User: A tyrosine sits in the loop between a helix and a strand of bacterial type III pantothenate kinase. How does this 78-residue minibinder meet that site?

Target: MCQSELCLLVDIGNTAIKWRLNDETNSALIKEFNITELPKADEIFVSCVGDCHILNGLNNVHFVKTERMFKSLECGYQIPSTLGSDRWLAMLASIERYPKQNLLIIDAGTALTFDLVLANGKHQGGLIMPGLSVLRHSFSQFSSGVQQLSLSLTANNTQEGWIFGTSQMLMGAINTQIEQHLDNYSDLIVVLTCGDAKIIALKLHYQVKLHQNLVLEGLSSYAQTYKVLHSTLV

Starting binder: SLEILKIIVRNPNGDIVKEVEGSELSQEVYDEFAEKLGDLDKDDIRNIGIELHPGDIAIVVFKNEYGDIIEVVIPVPQ

Predicted complex (target, then binder):
Amino acid sequence: MCQSELCLLVDIGNTAIKWRLNDETNSALIKEFNITELPKADEIFVSCVGDCHILNGLNNVHFVKTERMFKSLECGYQIPSTLGSDRWLAMLASIERYPKQNLLIIDAGTALTFDLVLANGKHQGGLIMPGLSVLRHSFSQFSSGVQQLSLSLTANNTQEGWIFGTSQMLMGAINTQIEQHLDNYSDLIVVLTCGDAKIIALKLHYQVKLHQNLVLEGLSSYAQTYKVLHSTLV
Amino acid sequence: SLEILKIIVRNPNGDIVKEVEGSELSQEVYDEFAEKLGDLDKDDIRNIGIELHPGDIAIVVFKNEYGDIIEVVIPVPQ
Repeated sequence: MCQSELCLLVDIGNTAIKWRLNDETNSALIKEFNITELPKADEIFVSCVGDCHILNGLNNVHFVKTERMFKSLECGYQIPSTLGSDRWLAMLASIERYPKQNLLIIDAGTALTFDLVLANGKHQGGLIMPGLSVLRHSFSQFSSGVQQLSLSLTANNTQEGWIFGTSQMLMGAINTQIEQHLDNYSDLIVVLTCGDAKIIALKLHYQVKLHQNLVLEGLSSYAQTYKVLHSTLV
Repeated sequence: SLEILKIIVRNPNGDIVKEVEGSELSQEVYDEFAEKLGDLDKDDIRNIGIELHPGDIAIVVFKNEYGDIIEVVIPVPQ
């Protein structure tokens, strides 16, 4: 009996799309993506917080929605469906990787997000801030595409003042969040993910667990559970 | 100014099945891994001769310029 199913996992963010079939992971910018780049699959599981219309025309698509309770995770938002599926899936992956630990999940993508999950699986909520690129383009007069962090305390020209200042805003916010949660939970594990994670990790004074594709890990876990539930019901 | 301390492979049971000291890495591998950091994947680990099975986790342990640990966690899908 053949149980081979081609299960495609798709993470649609605001800037990039990432997908995985079997153990092959691919990515593209949303603005450059063509639907023909996706491999054929029997089922498609999608986390979408961006333009979901780029998948129009595909069959057997399951859009993952945030749930109050799933496995050991209890969503802490007042209305679970208002929590982005990417944040929810990242928490699922993190709990699975670090069971029974207090976790601060920091996603450094287009938005910079923080989510606190306690050792008992209860999500306490979190914060949303502009990510580095959004922050640096937030003021049209000073708008900059610079991706580096420079934490010099002063500058003697406007361009560097903006770059150093926005670097201080980003790292100051991250350091404050980590410090204050560590004050409450001395054994906290800090999990860091997404595109700006590596430049942030280089400048942190805290131990971190760096994950490349945490949302895709969460999608994989969700899909496995979903298929088991549907197998047992048939 | 990243330093690679070691590479660890854990099996699905959590047992360490491989450990490679950072000092054993060639300069070329060292430079590539430090540049990739969070972009490291299972193929990078396999390319330097470390065997990985489905469900394993590879961890590349770095130390940043402040002496703090960055663990880059690379799961191997089922």

Advisor: Binder D68 rests against that tyrosine, target Y206, while binder residues 69 to 73 pair with the target strand at V208 and L210. All structures and binding outcomes here come from computation, not experiment.

User: The first step combines L2->I, D68->S and E71->K. Binder L2 touches target L202, D68 touches H205 and Y206, and E71 pairs with the strand and salt-bridges K209. Is this variant predicted to bind less well than the start?

Advisor: Yes, much weaker binding is predicted, with no reliable pose. A lysine facing target K209 could turn attraction into repulsion, but no substitution is isolated. The start remains the running best.

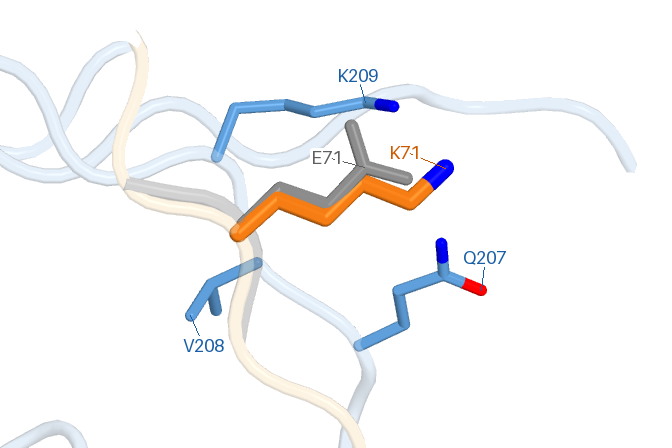
E71->K overlaid on the earlier pose near Q207, V208 and K209, with the old side chain gray, the new one orange and target residues blue. Throughout, dashed lines are the polar contacts of just the one model drawn; some don't hold up in repeat predictions, and the text doesn't count them.

User: Binder loop residue L40 only grazes target Q212. Does L40->E compromise binding?

Advisor: Yes, severely in the prediction, so it is dropped. No convincing complex emerges. So faint a contact explains little; perhaps leucine supports the binder's own fold.

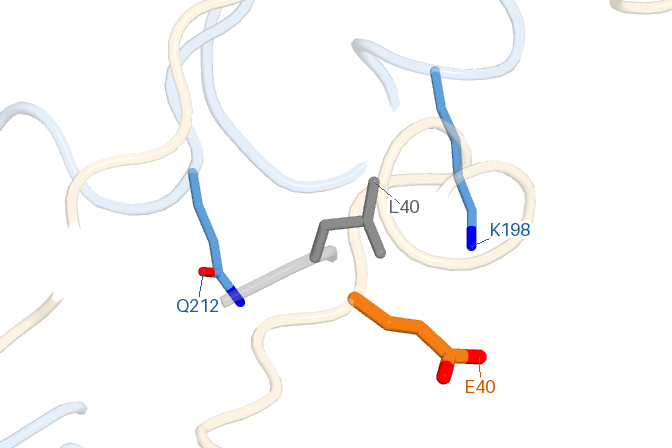
L40->E overlaid on the earlier pose near target K198 and Q212.

User: Next come P12->A, Y66->F and Q78->N. Binder P12 has no lasting target contact, Y66 lies against K203 and H205, and Q78 brushes Q224. Is predicted binding diminished?

Advisor: No, it is enhanced in the model, and this becomes the running best. A12 still lacks steady contact, F66 keeps both partners, and N78 touches target M1. The credit cannot be divided among them.

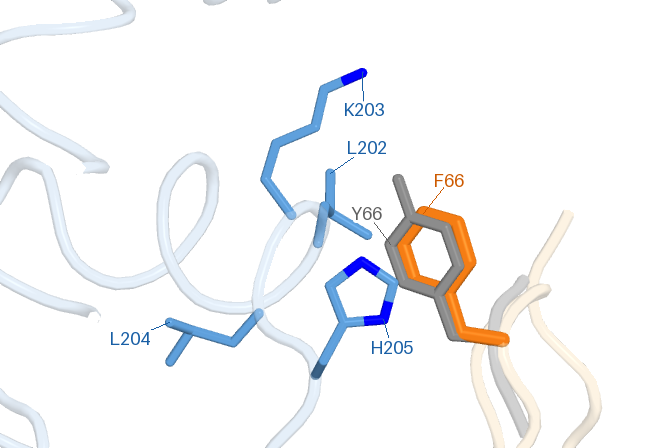
Y66->F beside target L202, K203, L204 and H205.

User: Binder K36 and D39 now just graze target K198, D39 also brushes Q212, and P77 rests on D23. Is the target expected to be bound less tightly after K36->Y, D39->F and P77->V?

Advisor: Yes, far less tightly, the model predicts, and all three are discarded. It finds no dependable pose. Removing an acid near K198 or a loop-stiffening proline might hurt, but the cause is unresolved.

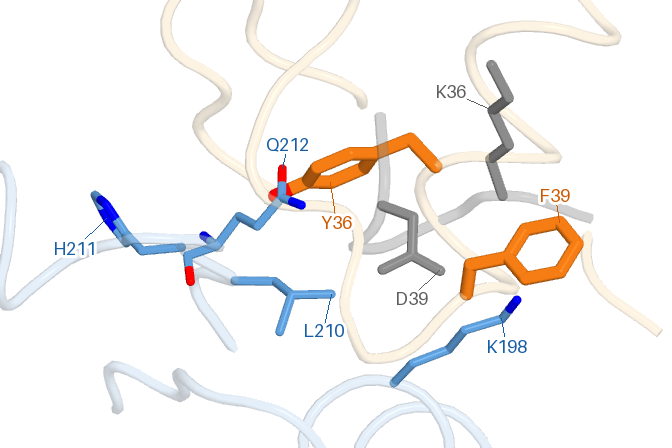
D39->F and K36->Y overlaid on the earlier pose near target K198, L210, H211 and Q212.

User: Binder loop residue L37 touches target K198 and L202. In short, what is the expected effect of L37->F?

Advisor: It is expected to enhance binding and is carried forward. F37 keeps both contacts and reaches L210. Binder D39 settles against K198, while E35 loses a backbone hydrogen bond to it. The larger ring probably covers this hydrophobic patch more fully.

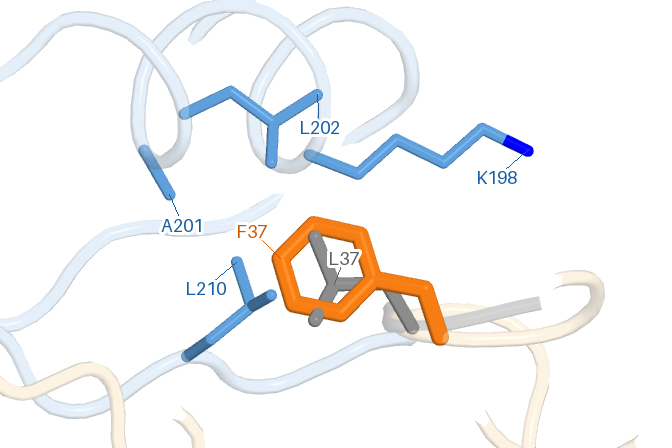
L37->F among target K198, A201, L202 and L210.

User: Binder V72, in the pairing strand, leans on target L210. Does V72->M leave predicted affinity intact?

Advisor: Yes, predicted affinity is about the same, so valine stays. Methionine hardly reaches L210, and binder D39 loses its packing against K198, suggesting that neither contact is decisive.

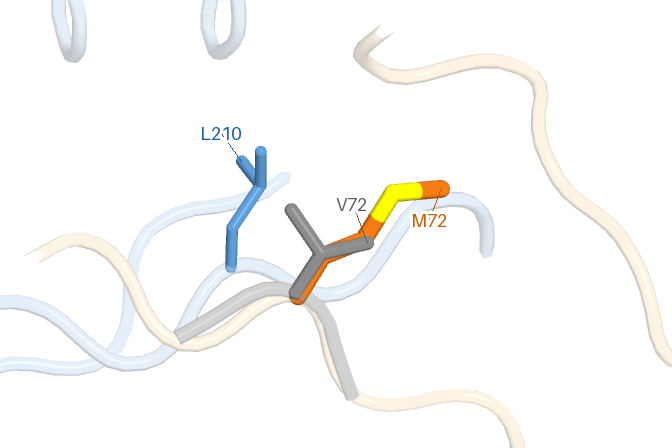
V72->M beside target L210.

User: Back to binder L40, with its faint touch on target Q212. Is the L40->V variant expected to bind less well than the running best?

Advisor: Yes, much weaker binding is expected, and leucine is retained. Valine grazes Q212 too, so the contacts give no explanation. Since both a charged and a smaller hydrophobic replacement suffer, leucine's particular shape may hold the loop in place.

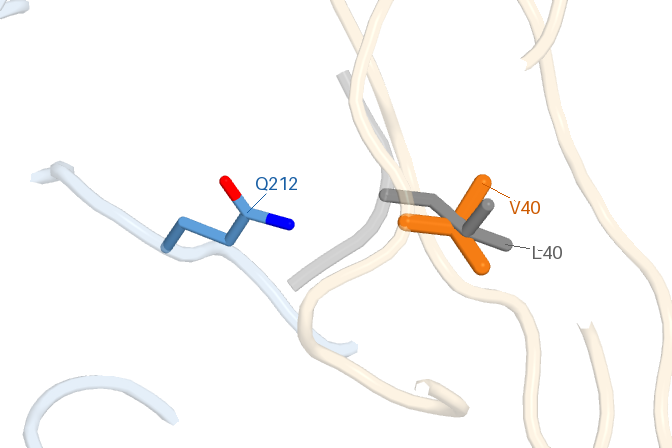
L40->V near target Q212.

User: Binder E71 makes backbone hydrogen bonds with target V208 and L210 and a salt bridge with K209. Does E71->G compromise binding?

Advisor: Yes, heavily in the prediction, so E71 stays. No trustworthy pose remains. Glycine removes the salt bridge and tends to loosen strands. Loss of the acid could also have contributed in the first step.

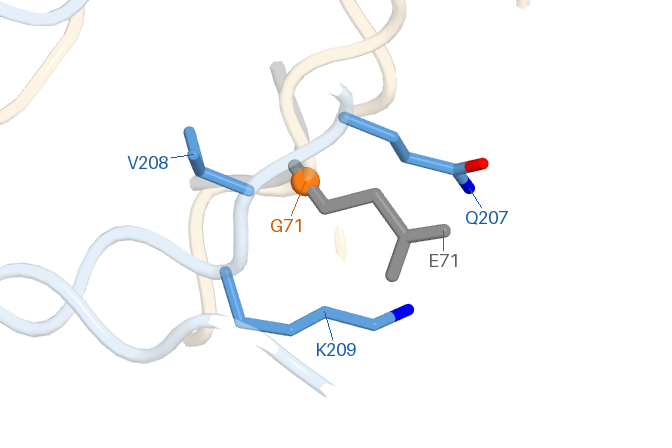
E71->G opposite target Q207, V208 and K209.

User: Binder D68, at the start of that strand, rests on target H205 and Y206. Is modelled binding diminished with D68->K?

Advisor: No, predicted binding is greatly enhanced, making this the running best. K68 keeps both partners. Binder F37 trades L210 for A201, I69 leaves Q207, and V72 leaves L210. Lysine's long chain and positive tip may suit the two aromatic rings better than a short acid does, though the contacts alone do not establish that.

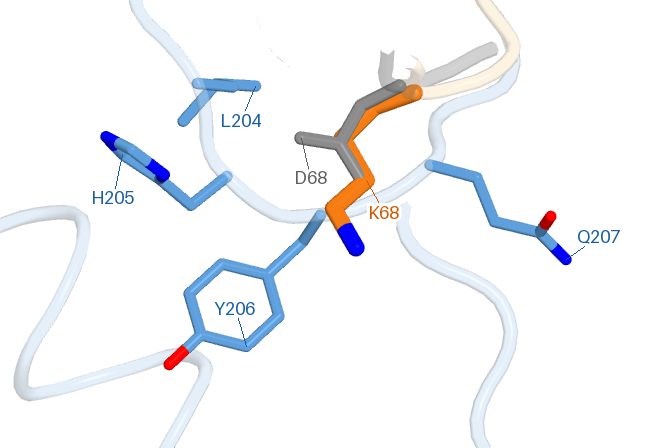
D68->K beside target L204, H205, Y206 and Q207.

User: Binder F66 lies against target K203 and H205. Is the target predicted to be bound less tightly after the reversal F66->Y?

Advisor: No, about equally tightly in the model, and F66 stays. Tyrosine touches the same pair, so the hydroxyl seems unimportant. That casts doubt on Y66->F as the source of the third step's gain.

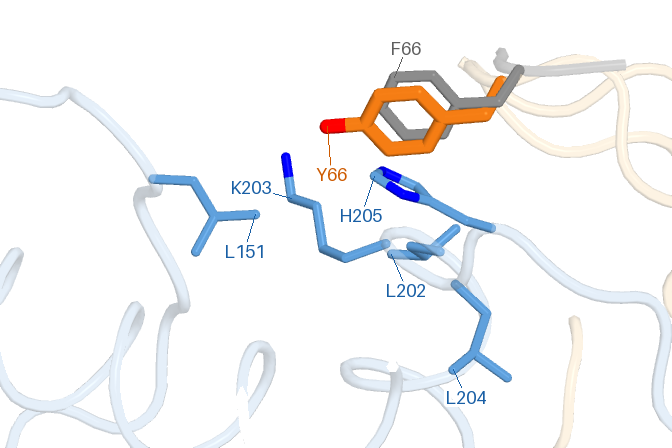
F66->Y near target L151, L202, K203, L204 and H205.

User: Binder F37 covers target K198, A201 and L202, F66 meets K203 and H205, and K68 meets H205 and Y206. What is the expected effect of F37->M, F66->Y and K68->D together?

Advisor: They are expected to diminish binding sharply, and none is kept. M37 touches only K198, Y66 adds L204, and D68 retains both partners. Binder I69 regains Q207, while D39 loses a salt bridge with K198. Since F66->Y alone changes little, the likely causes are undoing the gain at 68 and thinning the packing at 37.

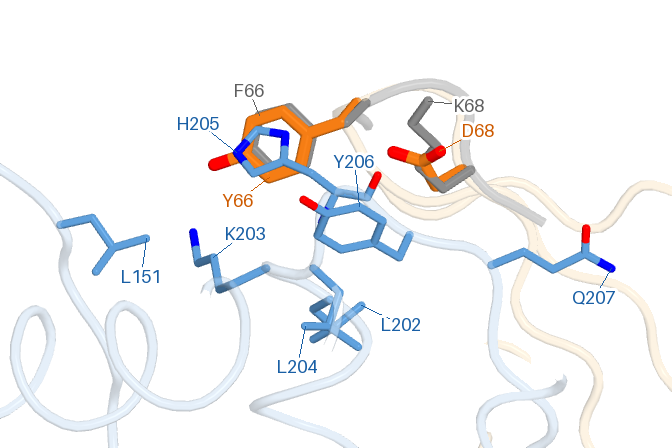
F66->Y and K68->D near target L151 and the stretch from L202 to Q207.

User: Binder I69 hydrogen-bonds to target V208 through its backbone. Does I69->Q leave computed affinity intact?

Advisor: Yes, computed affinity is essentially intact, and the running best stands. Glutamine keeps the bond, although binder F37 loses A201. A backbone contact presumably leaves some freedom in the side chain.

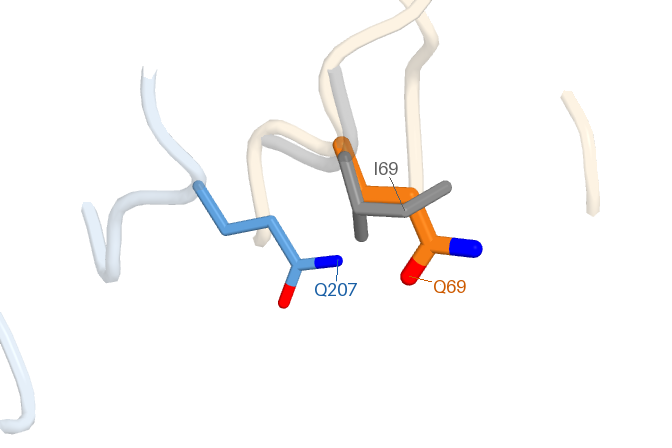
I69->Q beside target Q207.

User: Now F37->W, E65->K and F66->A. Binder F37 sits on target K198, A201 and L202, E65 salt-bridges K203, and F66 touches K203 and H205. Is this variant predicted to bind less well?

Advisor: Yes, far weaker binding is predicted, and the set is discarded. The model cannot place this binder with confidence. Tryptophan may crowd the patch, lysine may repel K203, and alanine removes a ring, but these effects cannot be separated.

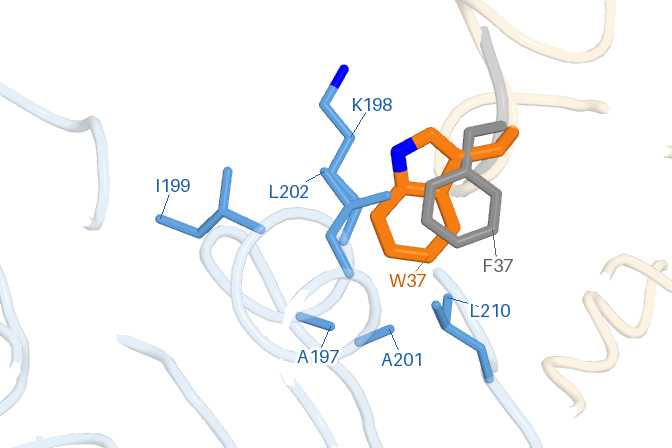
F37->W overlaid on the earlier pose among target A197, K198, I199, A201, L202 and L210.

User: The binder's terminal N78 now only brushes target Q224. Does N78->K compromise binding?

Advisor: No, it is predicted to match the running best, which stays. Lysine makes no persistent contact, as might be expected of a mobile chain end.

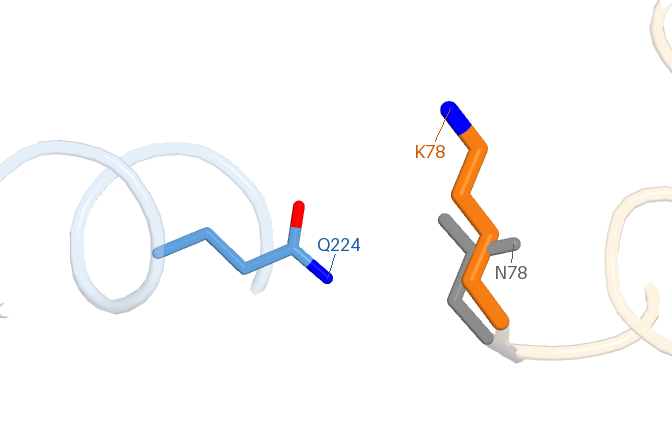
N78->K near target Q224.

User: From that same light touch on target Q224, is modelled binding diminished with N78->H?

Advisor: No, predicted binding is about the same, and N78 remains. Histidine also finds no steady partner, so this position appears to contribute little.

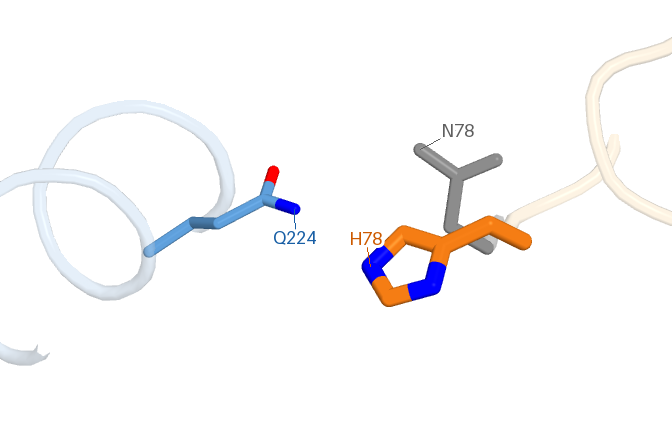
N78->H near target Q224.

User: Which design is best overall, and what does this target want?

Advisor: The best carries P12->A, L37->F, Y66->F, D68->K and Q78->N. It is predicted to bind far better than the start, with a confidently modelled interface.

Final binder: SLEILKIIVRNANGDIVKEVEGSELSQEVYDEFAEKFGDLDKDDIRNIGIELHPGDIAIVVFKNEFGKIIEVVIPVPN

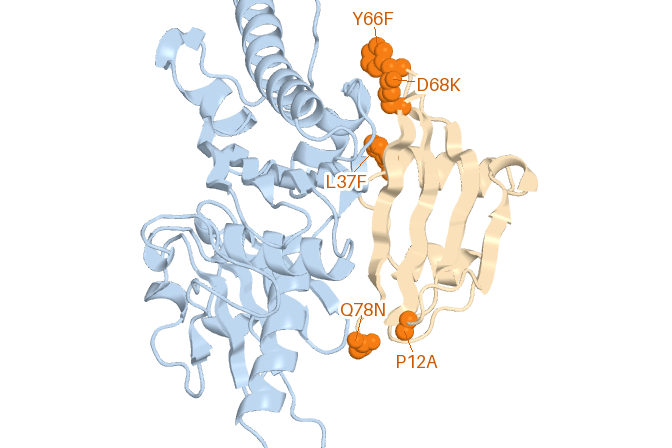
The final complex, with the target pale blue, the binder pale orange and side chains that differ from the start as orange spheres.

The predictions favor a binder strand paired with target V208 and L210 through positions 69, 71 and 73, with glutamate at 71 facing K209. They favor lysine over aspartate at 68, against H205 and Y206, and phenylalanine over leucine at 37, against K198, A201 and L202. Either phenylalanine or tyrosine serves at 66.

The final model also has hydrophobic I70 on target A201, V208 and L210, and acidic D39 and E65 paired with K198 and K203, though none is tested alone. Binder positions 69, 72 and 78 tolerate the substitutions tried.

The predictions argue against glycine at 71 and against glutamate or valine at 40, where leucine matters despite scarcely touching the target. With less certainty, they discourage placing lysines opposite target K203 and K209.